How do you grip a surface that mixes greasy side chains, charged groups and a strand's polar backbone? That is the problem this site on the sulfurtransferase subunit TusD poses for our nanobody. Every structure here, and every verdict on binding, is computed rather than measured.

Here is the target: MIYSLLVMSPPASGSSAATAARFAQALIEAGHSIRRVFFLDEGVTCASSLAVFPQDESSGLQAWVDLAERHGVDLVLCVSSALRYGMLDNTEAERHERPCASIHPRFTISGLGQLVDATATSDRLVTFGG

And our starting nanobody: QWQLVESGGGLVQAGGSLRLSCTASGRTSSIFTYGWYRQTAGNEREWVAYIIGRSVTLYADSVKGRFTISRDNAKNTVYLQMNSLKPEDTAVYYCAATPPGSIIDRRGEFMDSWGQGTPVTVSS

Folding the sequences together gives this model.
Amino acid sequence: MIYSLLVMSPPASGSSAATAARFAQALIEAGHSIRRVFFLDEGVTCASSLAVFPQDESSGLQAWVDLAERHGVDLVLCVSSALRYGMLDNTEAERHERPCASIHPRFTISGLGQLVDATATSDRLVTFGG
Amino acid sequence: QWQLVESGGGLVQAGGSLRLSCTASGRTSSIFTYGWYRQTAGNEREWVAYIIGRSVTLYADSVKGRFTISRDNAKNTVYLQMNSLKPEDTAVYYCAATPPGSIIDRRGEFMDSWGQGTPVTVSS
Repeated sequence: MIYSLLVMSPPASGSSAATAARFAQALIEAGHSIRRVFFLDEGVTCASSLAVFPQDESSGLQAWVDLAERHGVDLVLCVSSALRYGMLDNTEAERHERPCASIHPRFTISGLGQLVDATATSDRLVTFGG
Repeated sequence: QWQLVESGGGLVQAGGSLRLSCTASGRTSSIFTYGWYRQTAGNEREWVAYIIGRSVTLYADSVKGRFTISRDNAKNTVYLQMNSLKPEDTAVYYCAATPPGSIIDRRGEFMDSWGQGTPVTVSS
């Protein structure tokens, strides 16, 4: 089966974003493929390379990065959400005259069309937003 | 649990418009996704549109540009505005709902609640 994920909850509150990353890993282990993980609203903060969590917590960033690096999972942030929450790559940081990028380079910033494409090219969409 | 009730179906000529409504009752604050599906006799149910969370909308290719899904949380109601209707849009239309963390697929196999359906007939 081909899956896509929609992540709308931040790693900083609740467990939904961490559950999404574990679900993605389990899909790959079960022999499924992931077309795209699309991050929207506060979910874009999963990409932060600058967030600092207490020692007994994790943002889940490395889990997402591992998925991208080891399994080729496409990690895409909604551009309007990314801008609103200060989640910038080098291009957007320069364009908006900010001092630096704030996201891990394995994430890309793009429009909602990437979610539309993911839905059209996947068998299943799983939503994480509460 | 939720109860979902569709309304607004009927007979319309090709090129016409209809607005379907689906009103939810029960623990509606837990609804994250509404979906509209349709089914013709002898065929599997097919996806038409989703509205996910506050405002993310997705459409099947066959209806894109002609149909619009929206929700009114104050009334616990989701709408499907169907414009430029074609005879091939003739089907029973079903509203469905699910909480976050649910799988959404083309046949709605993982939706938690379904309405009873509202028939739409588009005459040529």

Numbering is sequential along each chain, not by an antibody scheme. We compare each mutant with the best design so far, the reference.

## Mutant 1: I52L

I52L is predicted to reduce affinity. In CDR2, I52 rests against target L6 and T127, whereas leucine only grazes L6 and L125. Both are hydrophobic, so branching probably matters here.

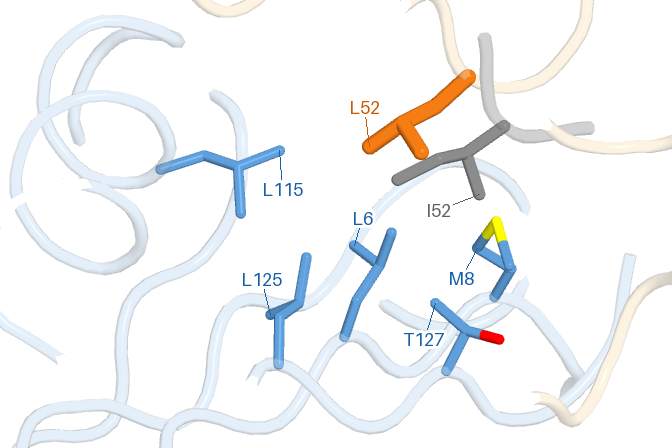
I52L, with the old side chain gray, the new one orange, and target L6, L125 and T127 blue. Dashes in these pictures mark polar contacts in a single prediction; only those that persist from model to model count as bonds in the text.

## Mutant 2: R54Q/I103L/D105K

Carrying R54Q/I103L/D105K, the nanobody is expected to bind far more weakly. In the reference, R54 pairs with target D41, while CDR3's I103 and D105 lie by target R124. Lysine might repel that arginine, but the mutant cannot be placed reliably.

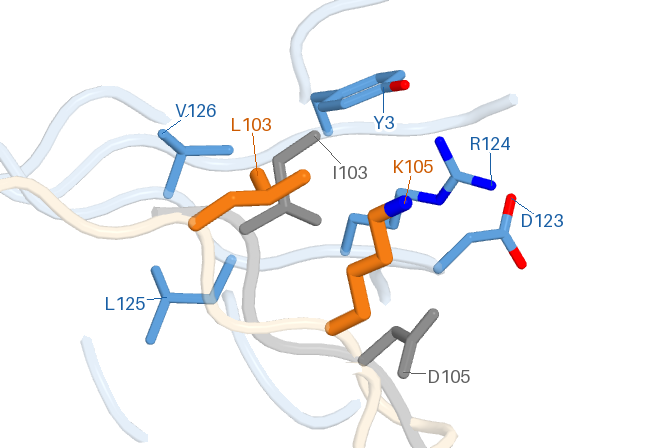
I103L and D105K beside target D123, R124 and V126.

## Mutant 3: R54E/S102G

If we make R54E/S102G, predicted binding improves. Yet E54 gives up the salt bridge to target D41, and G102 loses a backbone hydrogen bond to target T127. These contacts don't explain the gain. We carry both replacements forward.

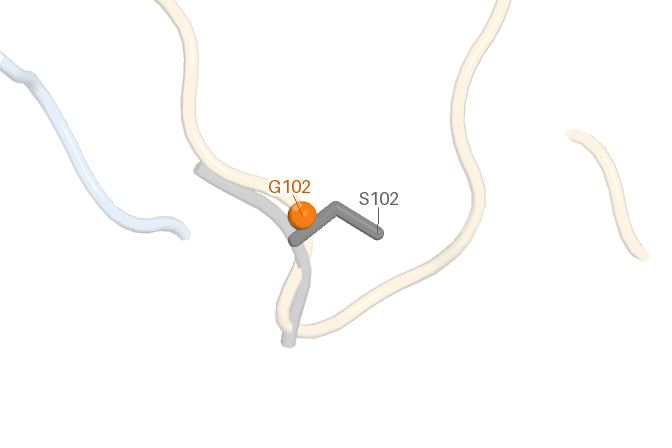
S102G, with no target residue close enough to draw.

## Mutant 4: D105S

Introduced into the new reference, D105S produces a predicted loss in binding. Aspartate brushes target D123 and R124; serine reaches only D123. Perhaps a negative charge near that arginine helps.

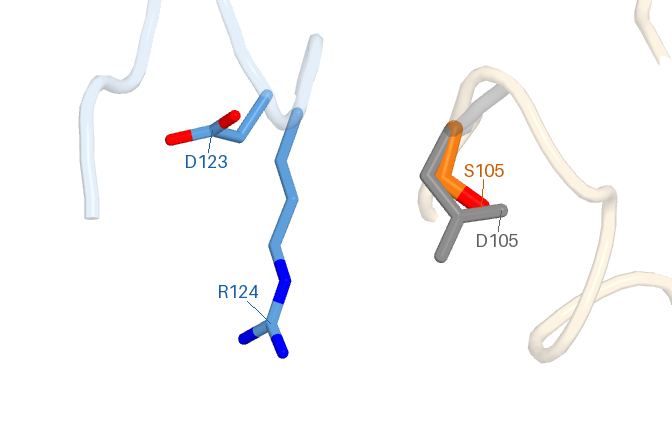
D105S beside target D123 and R124.

## Mutant 5: T33V/R106K

T33V/R106K is modelled as an affinity-reducing change. R106 hydrogen-bonds to the target backbone at A120 and S122, which lysine merely approaches. In CDR1, position 33 loses its faint contact with target T127. Either replacement could contribute.

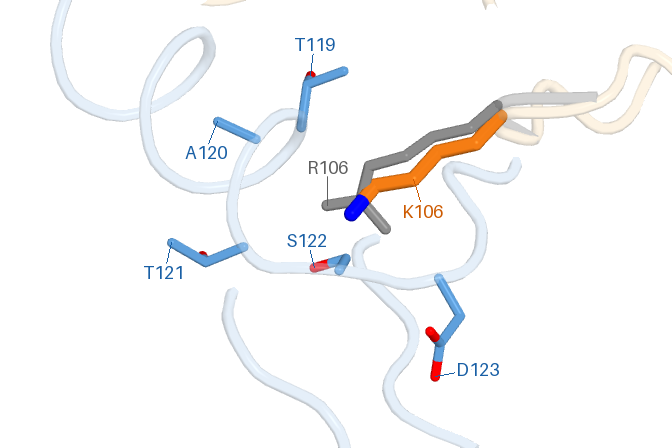
R106K beside target T119 through D123.

## Mutant 6: T33V/I104L/R106K

With T33V/I104L/R106K, we have a stronger predicted binder, and our new reference. Only I104L separates it from the previous mutant, so leucine earns the credit. Like isoleucine, it lies against target L125 and bonds to its backbone. It may fit better, though the contacts don't show why.

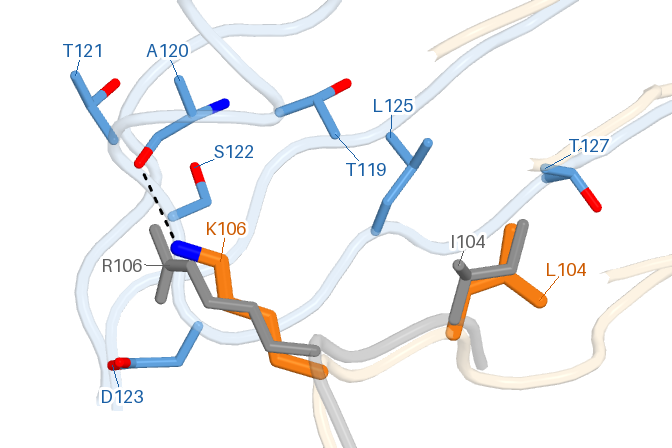
I104L and R106K with target T119, A120, S122 and L125.

## Mutant 7: T98N

If we add T98N, computed binding improves, so we keep it. Neither residue at this CDR3 position contacts the target steadily. Binder V56 now meets target L40, suggesting an indirect effect through loop shape.

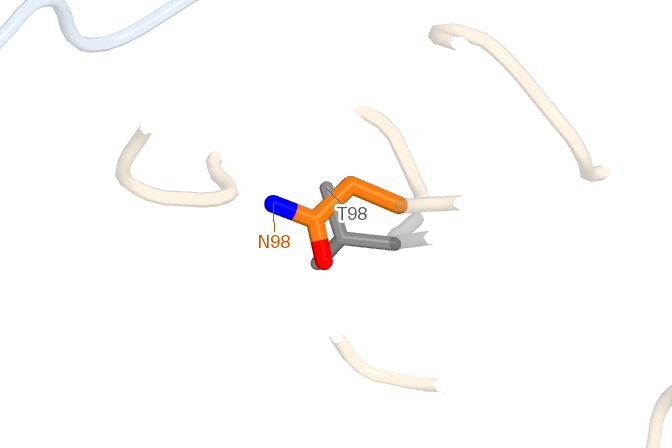
T98N, with no target residue within drawing range.

## Mutant 8: F32S/V56Y/I103V

F32S/V56Y/I103V produces a large predicted loss. In CDR1, the F32 ring covers target M8, T127 and G129; serine just skims the first two. Y56 adds a hydrogen bond to target D41, and V103 adds contact with target V126. Losing the ring plausibly outweighs both, but we cannot separate the replacements.

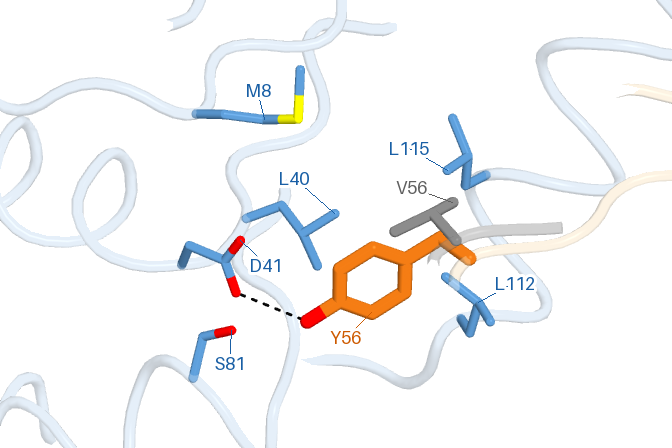
V56Y among target L40, D41 and L112.

## Mutant 9: G102V/L104P

G102V/L104P is predicted to reduce affinity sharply, and yields no dependable structure of the complex. L104 pairs with the backbone of target L125, and proline, lacking an amide hydrogen, could break that pairing. Valine might also crowd the strand where G102 sits.

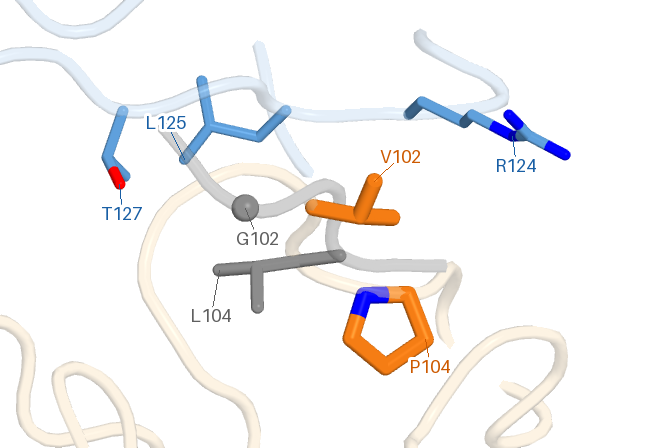
G102V and L104P with target R124, L125 and T127.

## Mutant 10: F32L/L104I

Carrying F32L/L104I, the nanobody is a far weaker predicted binder. L32 keeps target M8 and T127 but misses G129, while I104 still pairs with target L125. Binder W47, I52 and V56 also lose contacts, so the whole interface may loosen.

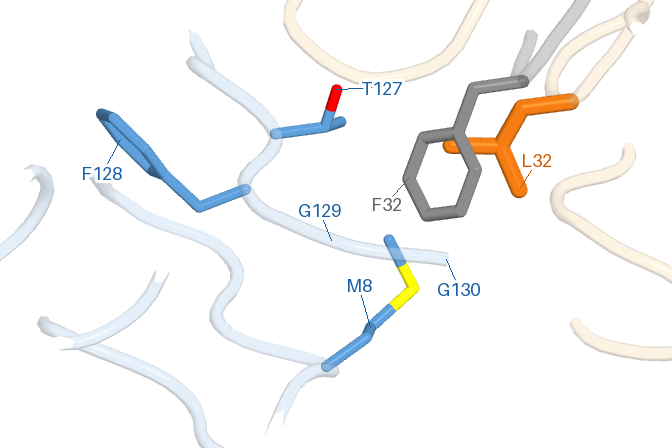
F32L beside target M8, T127 and G129.

## Mutant 11: L58N/G102T/I103D

If we make L58N/G102T/I103D, modelled binding is badly compromised. CDR2's L58 sits on the target helix at L115, V116 and T119, I103 lies along target R124, and G102 skirts the strand. Polar replacements probably suit this packing poorly, although we have no trustworthy pose.

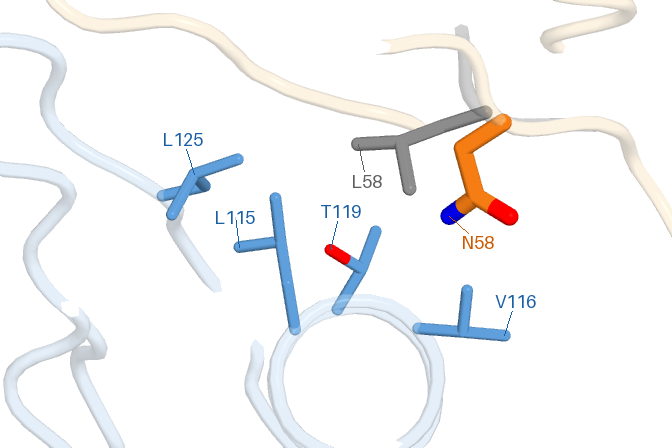
L58N laid onto the earlier design's pose, with target L115, V116, T119 and L125.

## Mutant 12: G102S/L104I/K106R

Restoring three starting residues, G102S/L104I/K106R, produces a large computed loss. S102 regains its backbone bond to target T127, and I104 still pairs with target L125. R106 trades lysine's bond to target T119 for one to S122, plus a salt bridge to D123. But binder F32 and I52 lose packing, which the new polar contacts may not repay.

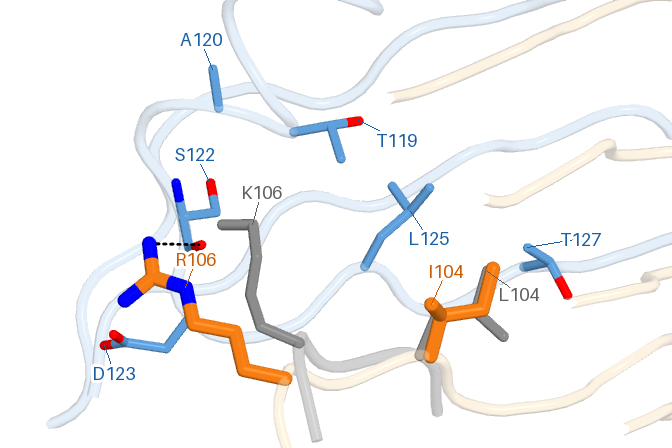
L104I and K106R with target T119, S122, D123 and L125.

## Mutant 13: V33T

V33T is predicted to be affinity-neutral. These similarly shaped side chains both just brush target T127, so the hydroxyl seems to matter little. The reference keeps valine.

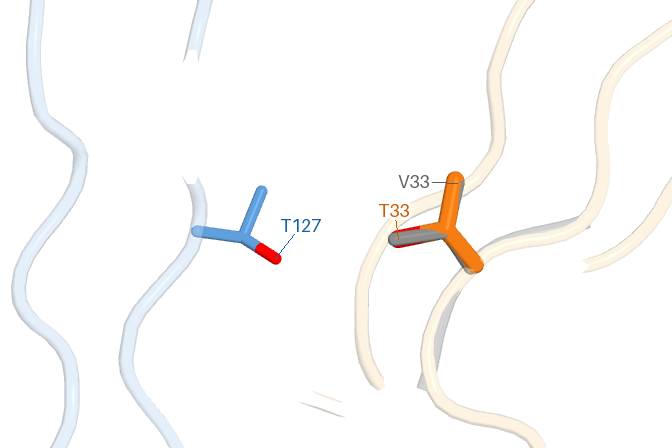
V33T beside target T127.

## Mutant 14: P100G

Carrying P100G, the nanobody is expected to bind much like the reference. Proline's contact with target G129 goes, as does binder G101's backbone bond to T127. However, binder residues 102 to 104 gain contacts along that strand, perhaps compensating. Proline stays.

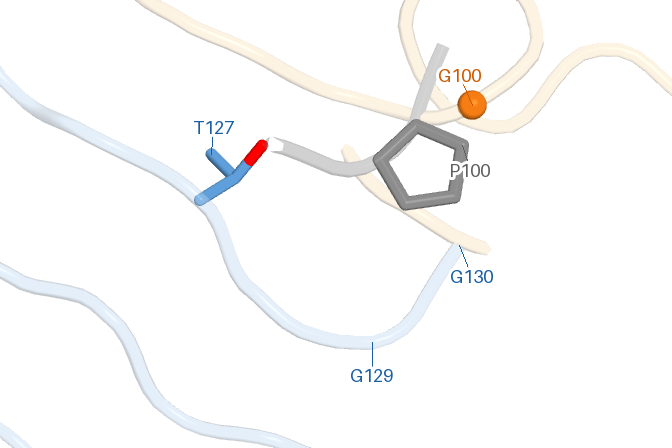
P100G near target T127, G129 and G130.

## Mutant 15: V33T/L104I

If we make V33T/L104I, predicted binding suffers. V33T alone is neutral, which points to L104I. The pairing with target L125 survives, but binder W47 and K106 lose their hold on target T119. Isoleucine branches closer to the backbone and may shift the loop.

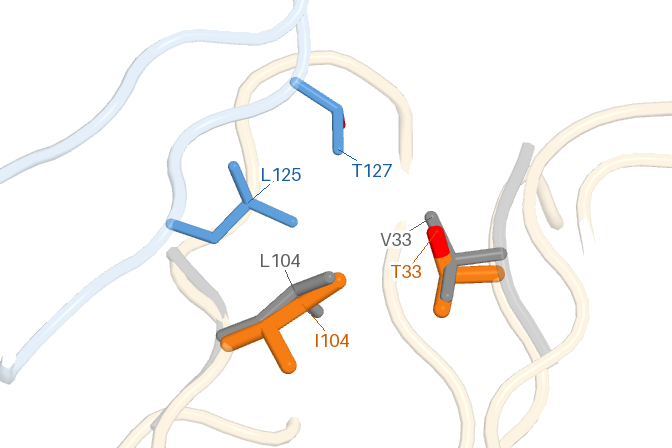
V33T and L104I with target L125 and T127.

## Mutant 16: L58F/P100T

Introduced into the reference, L58F/P100T produces a large predicted loss. F58 keeps the helix contacts and adds target L125, while T100 only grazes target G129 and G130. Binder W47, V56 and G101 lose contacts, though residues 102 to 104 gain some. Since position 100 tolerates glycine, we might suspect the bulky ring, but threonine could also contribute.

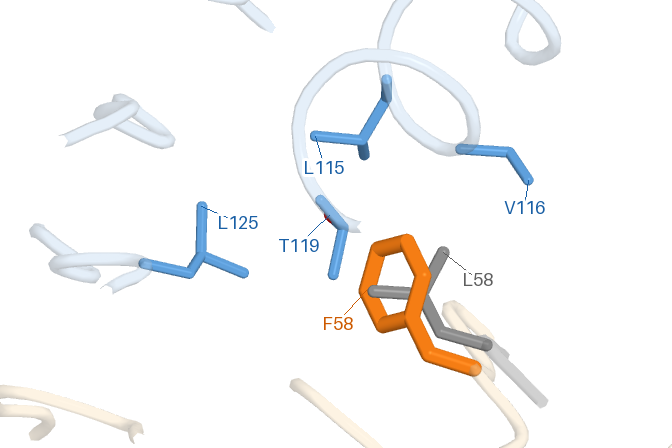
L58F among target L115, V116, T119 and L125.

## The design and the site

Our best design is mutant 7, carrying T33V/R54E/T98N/S102G/I104L/R106K. It is predicted to bind far better than the start, with a confidently modelled interface.

Here is its sequence: QWQLVESGGGLVQAGGSLRLSCTASGRTSSIFVYGWYRQTAGNEREWVAYIIGESVTLYADSVKGRFTISRDNAKNTVYLQMNSLKPEDTAVYYCAANPPGGILDKRGEFMDSWGQGTPVTVSS

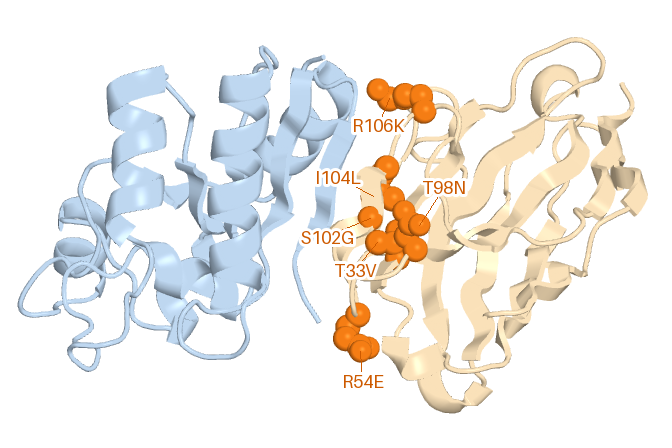
The final complex, with the target pale blue, the binder pale orange, and side chains that differ from the start as orange spheres.

So what does TusD want? The predictions favor a CDR3 that pairs with its strand, binder G101 with target T127 and binder L104 with target L125. At 104 they prefer leucine to isoleucine, and away from the contact surface they prefer asparagine to threonine at 98.

Around that pairing, they favor closely fitted hydrophobic side chains: an aromatic F32 over target M8, T127 and G129, a branched I52 against L6 and T127, and an aliphatic L58 on the helix. Binder W47 and V56 meet target T119 and L40, while I103 and F110 lie against target R124. Binder E54 and G102 are favored as a pair, and there is some latitude at 33 and 100.

The predictions argue against leucine at binder position 52 and serine at 105. From combined replacements only, they also caution against shrinking 32, putting proline at 104, enlarging 58, or making 58 and 103 polar. And be wary of any new hydrogen bond or salt bridge that comes at the expense of packing.